# Side-chain swaps in a minibinder against TnsA

The target was TnsA, the endonuclease subunit of a heteromeric transposase from Sphaerotilus.

Target sequence: MPSRKIPKNHLVVTGAYASSKSDVLIGFESLLEKDYMMLLDFDPMVEKYVEQPVTIPMPGRSRRYTPDLLVTFREDATGHRPPAQLIEVKTTADLTRKAEELQPKFAVAEKYAADRGWIFLTKTELDIRTQRLANLKFLRRYRNLSPAPEEEAGVLARLQVLGGTAELQSLLDMLGATPEEQAQWTPILWNLMVRNRIMFSIDREPLSSNVEVWLPGN

Starting binder sequence: MLSDEDLKRLIFLLRREADELKAYLDEVDEDDDDEESEEDREDREAAEKEFFYVQALLWIYQMRYQRRQ

Backbone model:
Amino acid sequence: MPSRKIPKNHLVVTGAYASSKSDVLIGFESLLEKDYMMLLDFDPMVEKYVEQPVTIPMPGRSRRYTPDLLVTFREDATGHRPPAQLIEVKTTADLTRKAEELQPKFAVAEKYAADRGWIFLTKTELDIRTQRLANLKFLRRYRNLSPAPEEEAGVLARLQVLGGTAELQSLLDMLGATPEEQAQWTPILWNLMVRNRIMFSIDREPLSSNVEVWLPGN
Amino acid sequence: MLSDEDLKRLIFLLRREADELKAYLDEVDEDDDDEESEEDREDREAAEKEFFYVQALLWIYQMRYQRRQ
């Protein structure tokens, strides 16, 4: 459970976010936090995350500090689990403008995390509003599609015929001769891409017809 | 083959349709509707299928326009 309720009458944007990694709605206090939650939802190593996870006392003050998120990770193939991350989401402008206010908060959060084998990090719009986020905003709804097994296999087989890697336009041309025929297959292709069954350079390239796509293991 | 002007007009119409479908689907998602009638569920699912097709066609024509430039 979060340790602090999100105030409704603040000047910041607030709301609730439905996450595939939570049984309950997750509160956010800014659109940048919401954007970061989307990255966490699609990160295969992220097991879960919790908003406002702990309230940390400030030395010599009655105020307490509540970081934005605690993120926990899955074990990798060797059984190693990366340290949990205690996260503050802030714009670069706020980090600069509020540097003196934030420094003692970050100091206590860093020690709190270290005592628990966690890592404290700040995440800014430079870390969050990336090409990956733009691609995920386009692809996210296609995760709801449930392709028939033969449709999924048909797309994968076409890419295999092309040698397991191809320009996206070449795969589309294998799937249909006309735009209308290609459009029938494209949502299935997007579903496979958002599920990591077909890969592209999601971190670096806009999703265009000239990007390279490949089967995993290539 | 569509001219560049005809293609731009088609893209505009498809974008308008995709935006309308997306706005409807976003509104339905925001209602946090655990209690959805069978008719409402069928309407939402039909709108989602139509959105997927319209958005795919929009994206394909946008890519064809960009490659001509």

All structures and binding effects described here were computed, and none was measured.

## Phe51Ser + Arg64Ile + Arg67His

In the starting binder, Phe51 lay against target Arg141 and Arg64 against target Pro179, while Arg67 formed a salt bridge with target Glu167 and reached Gln169 and Ser209. With all three swapped, predicted affinity fell sharply. The mutant could not be placed reliably on the target. Losing contacts at both ends of the site was a plausible cause, though no single swap could be blamed.

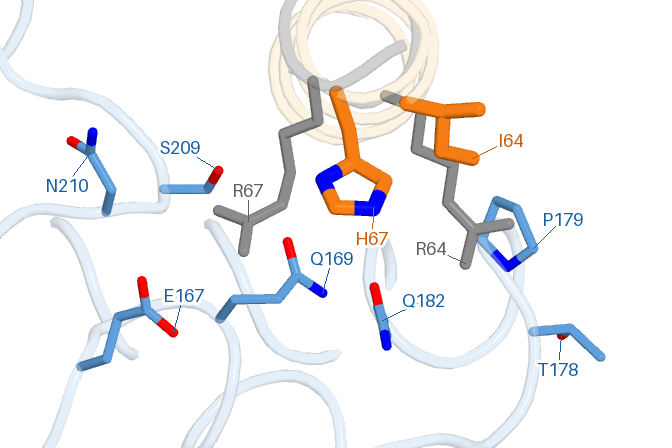
Arg64Ile and Arg67His on the parent's pose near target Glu167, Pro179 and Ser209, with old side chains gray, new ones orange and target residues blue. Here and below, any dashes link polar atoms that lie close in one sampled model; the text counts only contacts that most of the models share.

## Glu48Asp + Leu57Arg + Arg67Lys

Binder Glu48 had grazed target Arg141, Leu57 had covered target Pro179, Glu180 and Ala183, and Arg67 had paired with target Glu167. Predicted binding was about the same, and the parent sequence was kept. Asp48 and Arg57 formed salt bridges with target Arg141 and Glu180 respectively, while Lys67 made none. The new charge pairs may have offset the lost one.

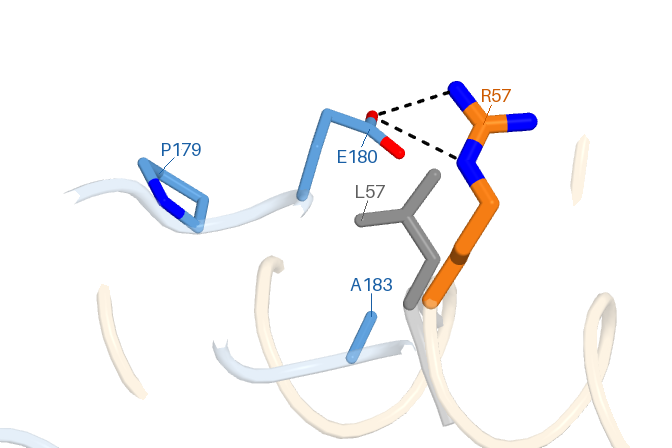
Leu57Arg beside target Pro179, Glu180 and Ala183.

## Tyr24Phe + Asp31Asn + Phe52Tyr + Met63Gln

Binder Phe52 had sat among target Arg141, Tyr142, Leu145 and Pro187, and Met63 against target Ser208 and Ser209. Tyr24 and Asp31 had no lasting target contact. The four swaps left predicted affinity essentially unchanged and were not adopted. Tyr52 kept the same neighbours, Gln63 added a hydrogen bond to the backbone of target Ser209, and Asn31 met target Arg4. The preserved packing probably explained the tolerance.

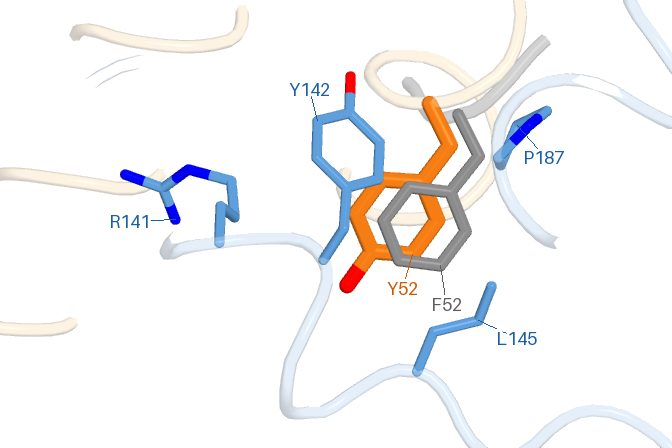
Phe52Tyr among target Arg141, Tyr142, Leu145 and Pro187.

## Asp32Ala + Phe52Tyr + Met63Gln + Arg64Glu

The same swaps at binder positions 52 and 63 were joined by changes to Asp32, which had brushed the target's Leu25, and Arg64, which had rested on target Pro179. This mutant was a far poorer predicted binder, with no dependable pose. Because Phe52Tyr and Met63Gln had been tolerated together, suspicion fell on the other two, especially the charge reversal at position 64.

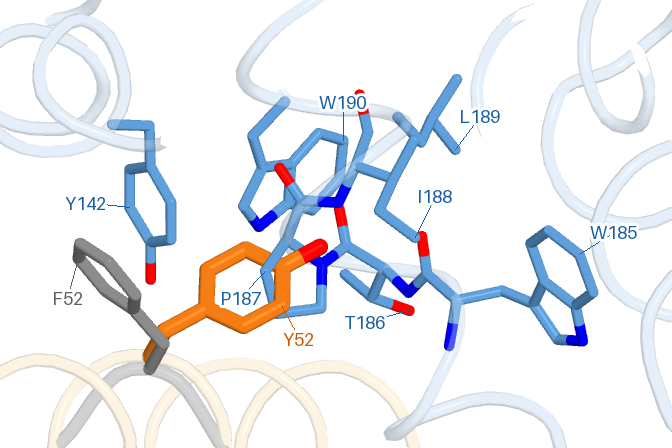
Phe52Tyr laid onto the parent's pose, with target Tyr142, Pro187 and Trp190.

## Leu25Asp + Trp59Ile + Ile60Tyr

Binder Trp59 had filled a pocket lined by target Phe138, Leu168, Leu172 and Trp190, and hydrogen-bonded to the backbone of target Leu207. Ile60 had touched target Pro179, Gln182 and Ala183, and binder Leu25 had leaned on target Arg141. Predicted binding became much weaker. The binder took a different pose, in which Asp25 and Ile59 had no stable partner and Tyr60 only skimmed target Ala183. Isoleucine lacks both the broad ring and the side-chain NH of tryptophan, a likely contributor.

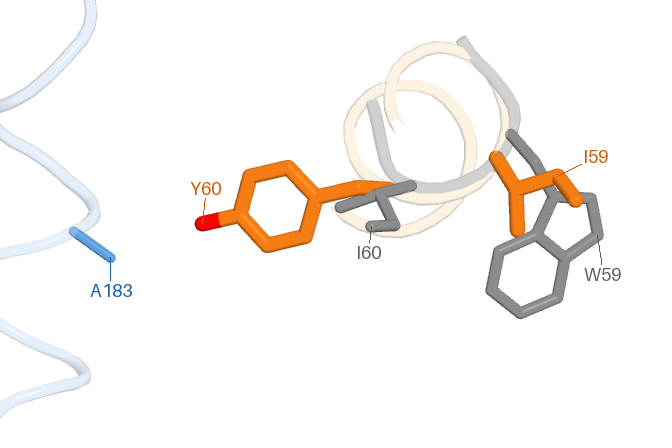
Trp59Ile and Ile60Tyr near target Ala183, with the old binder laid onto the new pose.

## Asp26Gln + Asp29Met + Glu48Tyr + Leu57Phe

Binder Asp26 and Asp29 had both formed salt bridges with target Arg141, with Glu48 nearby, while Leu57 lay over target Pro179, Glu180 and Ala183. Predicted affinity decreased steeply. In the altered pose, none of the three replacements for the acids held the target, and Phe57 had moved to target Phe138. Stripping the negative charge from around Arg141 probably released an anchor.

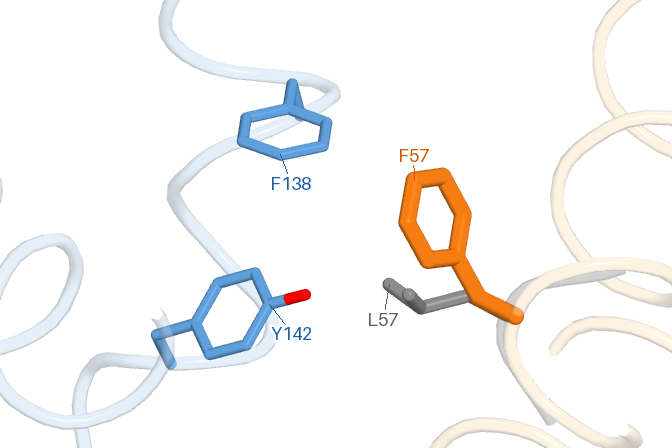
Leu57Phe near target Phe138 and Tyr142, with the old binder laid onto the new pose.

## Asp31Asn + Asp34Gln + Gln55His

Binder Gln55 had rested against target Phe138, whereas Asp31 and Asp34 had no persistent contacts. Predicted affinity rose, and this mutant became the parent sequence. His55 kept the Phe138 contact and also met target Tyr142, with which it formed a hydrogen bond. Asn31 and Gln34 stayed clear of the target, so histidine was the likeliest source of the gain: its ring can lie against aromatic residues while a nitrogen pairs with a hydroxyl.

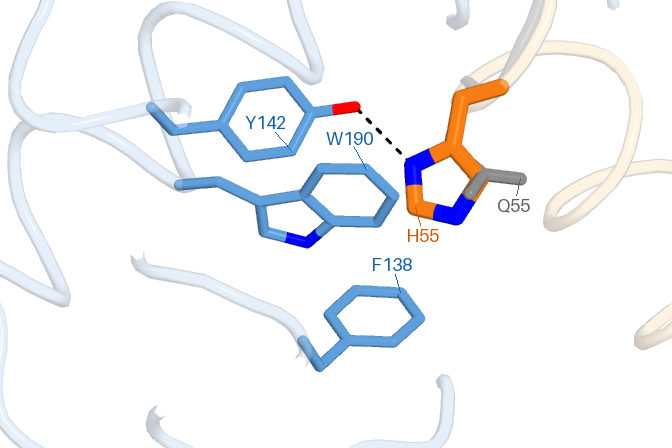
Gln55His with target Phe138, Tyr142 and Trp190.

## Leu25Met + Asp33Ser + Phe51Leu + Tyr53Phe

Binder Leu25 and Phe51 had both pressed against target Arg141, Tyr53 had touched target Ala183 and Gln184, and Asp33 had been free. The result was a poorer predicted binder. Phe53 retained its contacts, but Met25 left the target and Leu51 scarcely reached Arg141. The salt bridges from binder Asp26 and Asp29 also disappeared, as did the contact of His55 with target Phe138. This suggested that Leu25 and Phe51 helped hold the arginine where the acids could reach it.

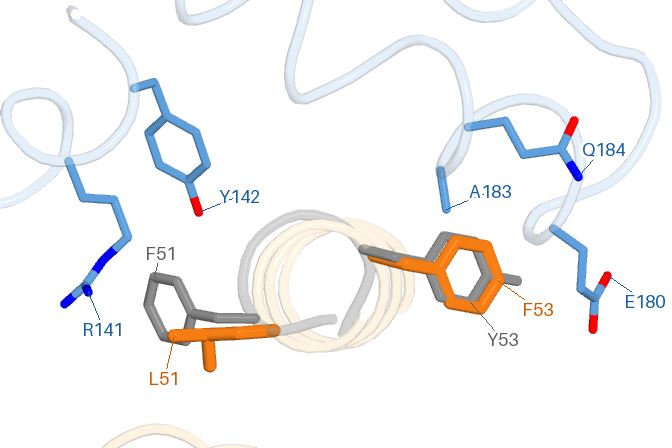
Tyr53Phe and Phe51Leu with target Arg141, Ala183 and Gln184.

## Glu30Ala + Glu50Arg + Phe52Trp + Met63Gln

Binder Phe52 had contacted target Arg141, Tyr142, Leu145 and Pro187, and Met63 had lain on target Ser208 and Ser209. Glu30 and Glu50 were outside the interface. Predicted binding was stronger, and all four swaps entered the parent sequence.

Trp52 hydrogen-bonded to the backbone of target Arg141 and extended its packing to Asn144, while Gln63 bonded to both the backbone and the side chain of target Ser209. Binder Glu48 gained a salt bridge with Arg141, though Ala56 lost touch with target Ala183. Met63Gln had already appeared in a neutral mutant, which pointed toward the larger ring and NH donor of tryptophan without isolating them.

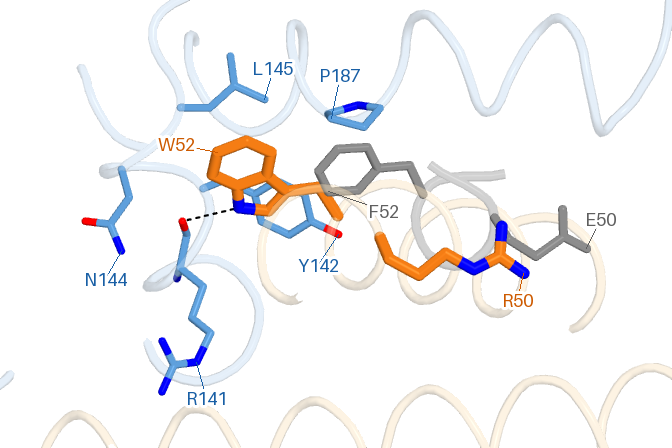
Phe52Trp and Glu50Arg with target Arg141, Tyr142, Asn144, Leu145 and Pro187.

## Asp26Ser + Glu48Gln + Leu57Glu

Binder Asp26 now bridged target Arg140 and Arg141, Glu48 engaged target Arg141 and Asn144, and Leu57 lay beside target Glu180. Swapping them brought a large fall in predicted affinity, and no trustworthy pose emerged. The likely reason was electrostatic: two acids were removed from a positive patch, and another was placed next to a negative residue.

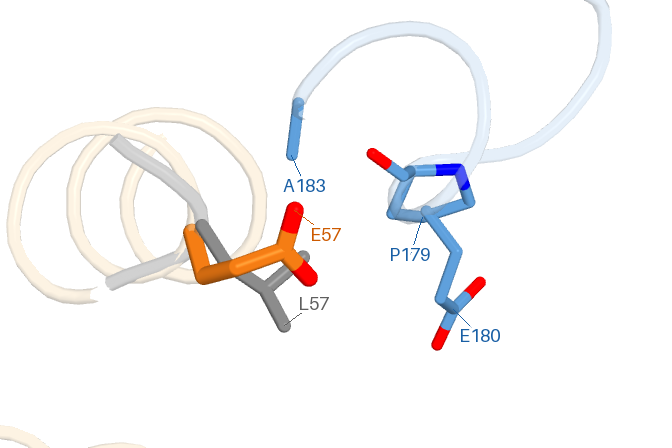
Leu57Glu laid onto the parent's pose beside target Pro179, Glu180 and Ala183.

## Asp43Gln + Trp59Val + Ile60Asn

Binder Trp59 had occupied the hydrophobic pocket around target Phe138 and Trp190, Ile60 had met target Pro179, Gln182 and Ala183, and Asp43 had no regular partner. Predicted binding was far weaker, and the mutant's placement was uncertain. Valine was probably too small for the pocket. Both replacements of Trp59 had fared badly, although each came with a swap at position 60.

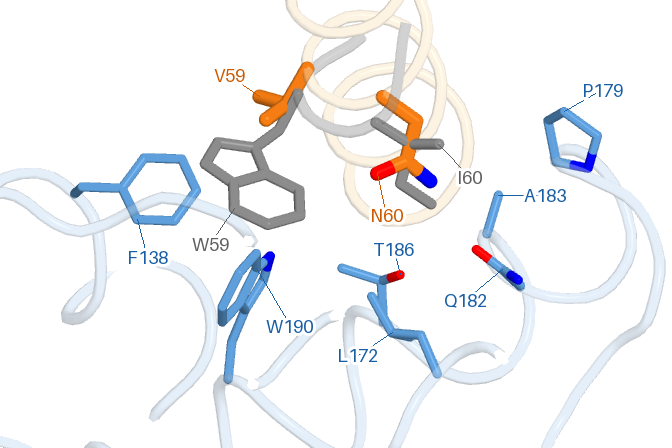
Trp59Val and Ile60Asn with target Phe138, Leu172, Pro179, Ala183 and Trp190.

## Asp40Glu + His55Tyr + Arg64Leu

Binder His55 had touched target Phe138 and hydrogen-bonded to Tyr142, Arg64 had lain along target Pro179, and Asp40 had stood apart. Predicted affinity decreased. Tyr55 kept the aromatic packing without the hydrogen bond, and Leu64 lost the target. Binder Leu25 also let go of target Arg141, and Asp26 of target Arg140. Either interface swap could have been responsible.

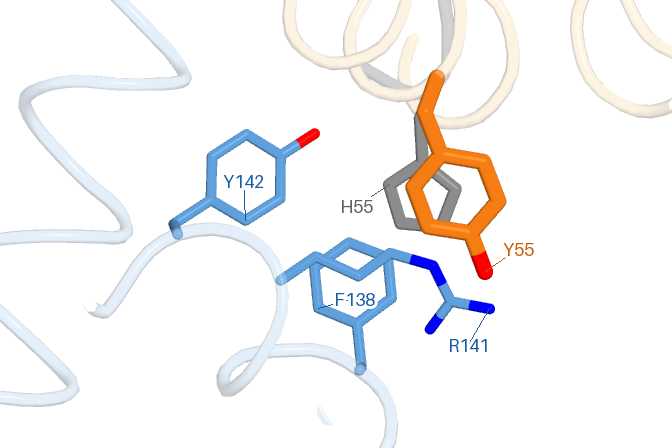
His55Tyr beside target Phe138, Arg141 and Tyr142.

## Leu25Pro + Asn31Leu + Phe51Tyr

Binder Leu25 had held target Arg141 through packing and a backbone hydrogen bond, Phe51 had touched the same arginine, and Asn31 had been unengaged. The mutant was a much poorer predicted binder. Its pose shifted, Pro25 made no lasting contact, and binder Asp26 and Asp29 lost their salt bridges. A hydrogen bond from Tyr51 to Arg141 and a contact between Leu31 and the target's Leu25 did not compensate. Proline, which has no backbone NH, may have distorted the first helix, which carried both acids.

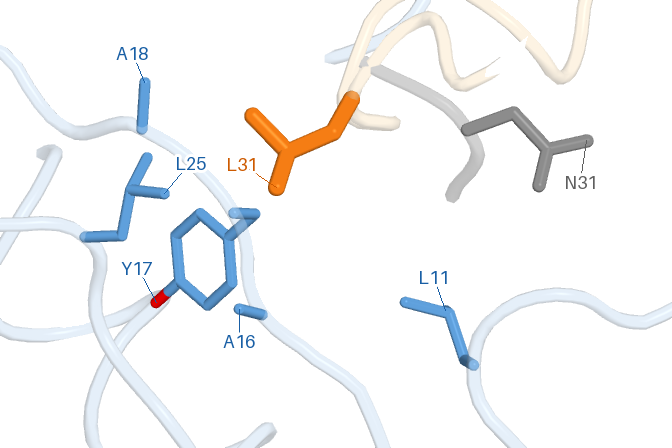
Asn31Leu near the target's Leu11, Tyr17 and Leu25.

## Glu39Gln + Asp43Gln + Leu57Phe

Of these binder residues only Leu57 had engaged the target, at Pro179, Glu180 and Ala183. Predicted affinity held steady, and the parent sequence stayed. Phe57 lay against Glu180 and Ala183, with small gains and losses in nearby packing. Its tolerance here suggested that the earlier mutant containing Leu57Phe had suffered mainly from its missing acids.

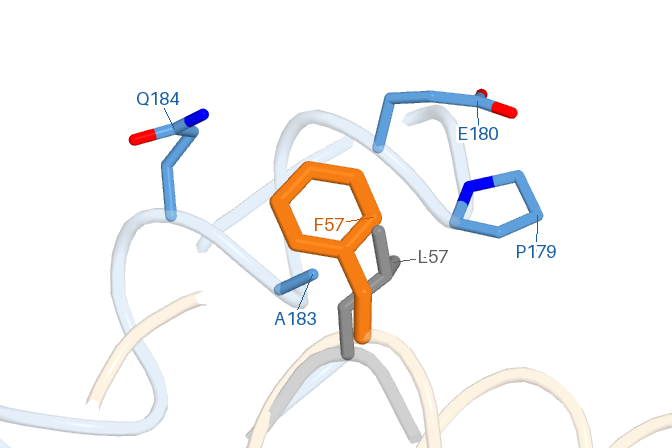
Leu57Phe with target Pro179, Glu180, Ala183 and Gln184.

## Glu27Asp + Glu39Asp + Ile60Gln

Binder Ile60 had rested on target Pro179, Gln182 and Ala183, while Glu27 and Glu39 had no consistent contacts. There was no appreciable change in predicted binding, and the swaps were not retained. Gln60 gave up Gln182 but hydrogen-bonded to target Thr186, possibly an even trade. That position 60 accepted a polar residue made the loss of Trp59 the stronger suspect in the mutants that changed both.

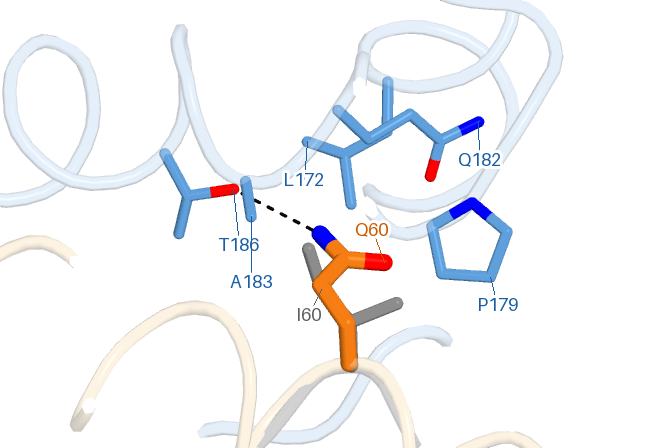
Ile60Gln among target Pro179, Gln182, Ala183 and Thr186.

## Tyr24Phe + Asp32Ala + Asp43Ala + Ala56Ser

Binder Ala56 had nestled against target Thr186 and Pro187, with a backbone hydrogen bond to Tyr142. Tyr24, Asp32 and Asp43 were off the interface. The mutant was a comparable predicted binder and did not replace the parent sequence. Ser56 kept the packing and hydrogen-bonded to target Tyr142 and Trp190, but binder Glu48 lost its salt bridge and Leu25 its backbone bond to target Arg141, perhaps cancelling any benefit. The tolerance of Asp32Ala also strengthened the earlier case against Arg64Glu.

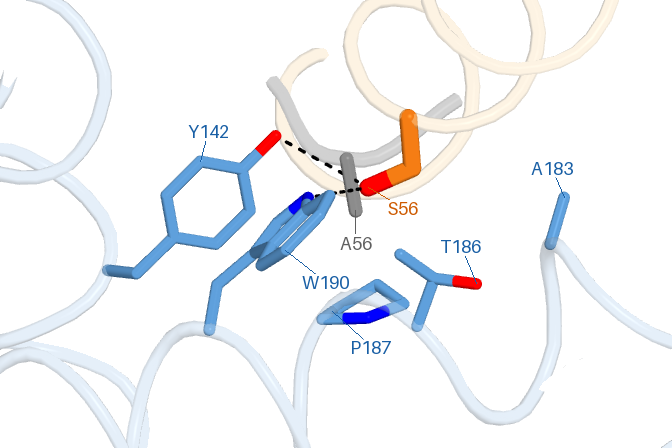
Ala56Ser with target Tyr142, Thr186, Pro187 and Trp190.

## Lys22Glu + His55Lys + Ala56Val

Binder Lys22 had sat near the like charge of target Arg140, His55 against target Phe138 and Tyr142, and Ala56 against target Thr186 and Pro187. Predicted affinity fell. The pose shifted, and neither Glu22 nor Lys55 found a stable partner. Val56 added contact with target Ala183, but binder Leu25 parted from target Arg141 and Asp26 from Arg140. Loss of the histidine ring or crowding by the branched valine may have outweighed any relief of charge repulsion.

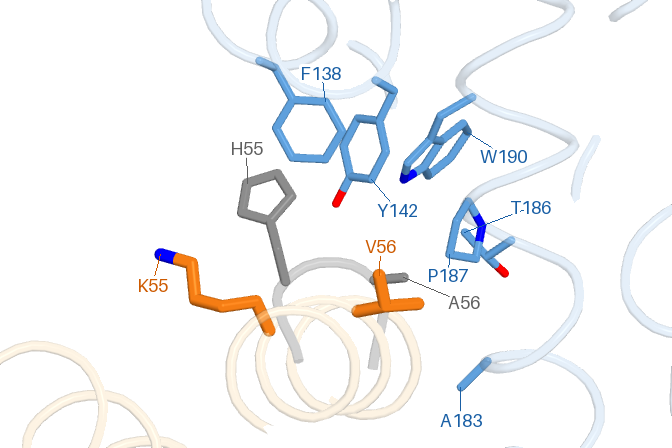
Ala56Val and His55Lys with target Phe138, Tyr142, Ala183, Thr186 and Pro187.

## Glu30Ala + Asp31Asn + Asp34Gln + Glu50Arg + Phe52Trp + Gln55His + Met63Gln

The best design overall carried these seven swaps. It was a better predicted binder than the starting sequence, and its interface was modelled with confidence.

Final binder sequence: MLSDEDLKRLIFLLRREADELKAYLDEVDANDDQEESEEDREDREAAEKRFWYVHALLWIYQQRYQRRQ

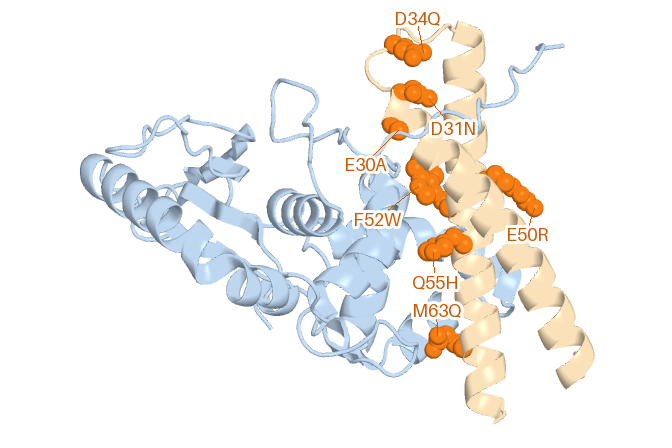
The whole final complex, with the target pale blue, the binder pale orange and side chains that differ from the start as orange spheres.

## What the predictions favored against TnsA

The predictions favored an aromatic core on the binder's second helix. Trp59 filled the pocket formed by target Phe138, Leu168, Leu172 and Trp190. Trp52 and His55 each combined ring packing with hydrogen bonding around target Tyr142, and each arrived in an improved mutant, though never alone. Position 56 suited a small residue, alanine or serine.

They also favored surrounding target Arg141 with acids at binder positions 26, 29 and 48, supported by nonpolar packing from Leu25 and Phe51. At the other end of the site, binder Gln63 offered hydrogen bonds to target Ser209, and Arg64 was worth keeping against target Pro179, since every mutant that replaced it had weaker predicted binding. There was more latitude at binder position 57 (leucine, phenylalanine or arginine), 60 (isoleucine or glutamine) and 67 (arginine or lysine).

The changes to avoid, all inferred from combined swaps, were shrinking binder Trp59 or Phe51, removing the acids around target Arg141, replacing binder Leu25, putting tyrosine or lysine in place of His55, and introducing glutamate at position 57 or 64.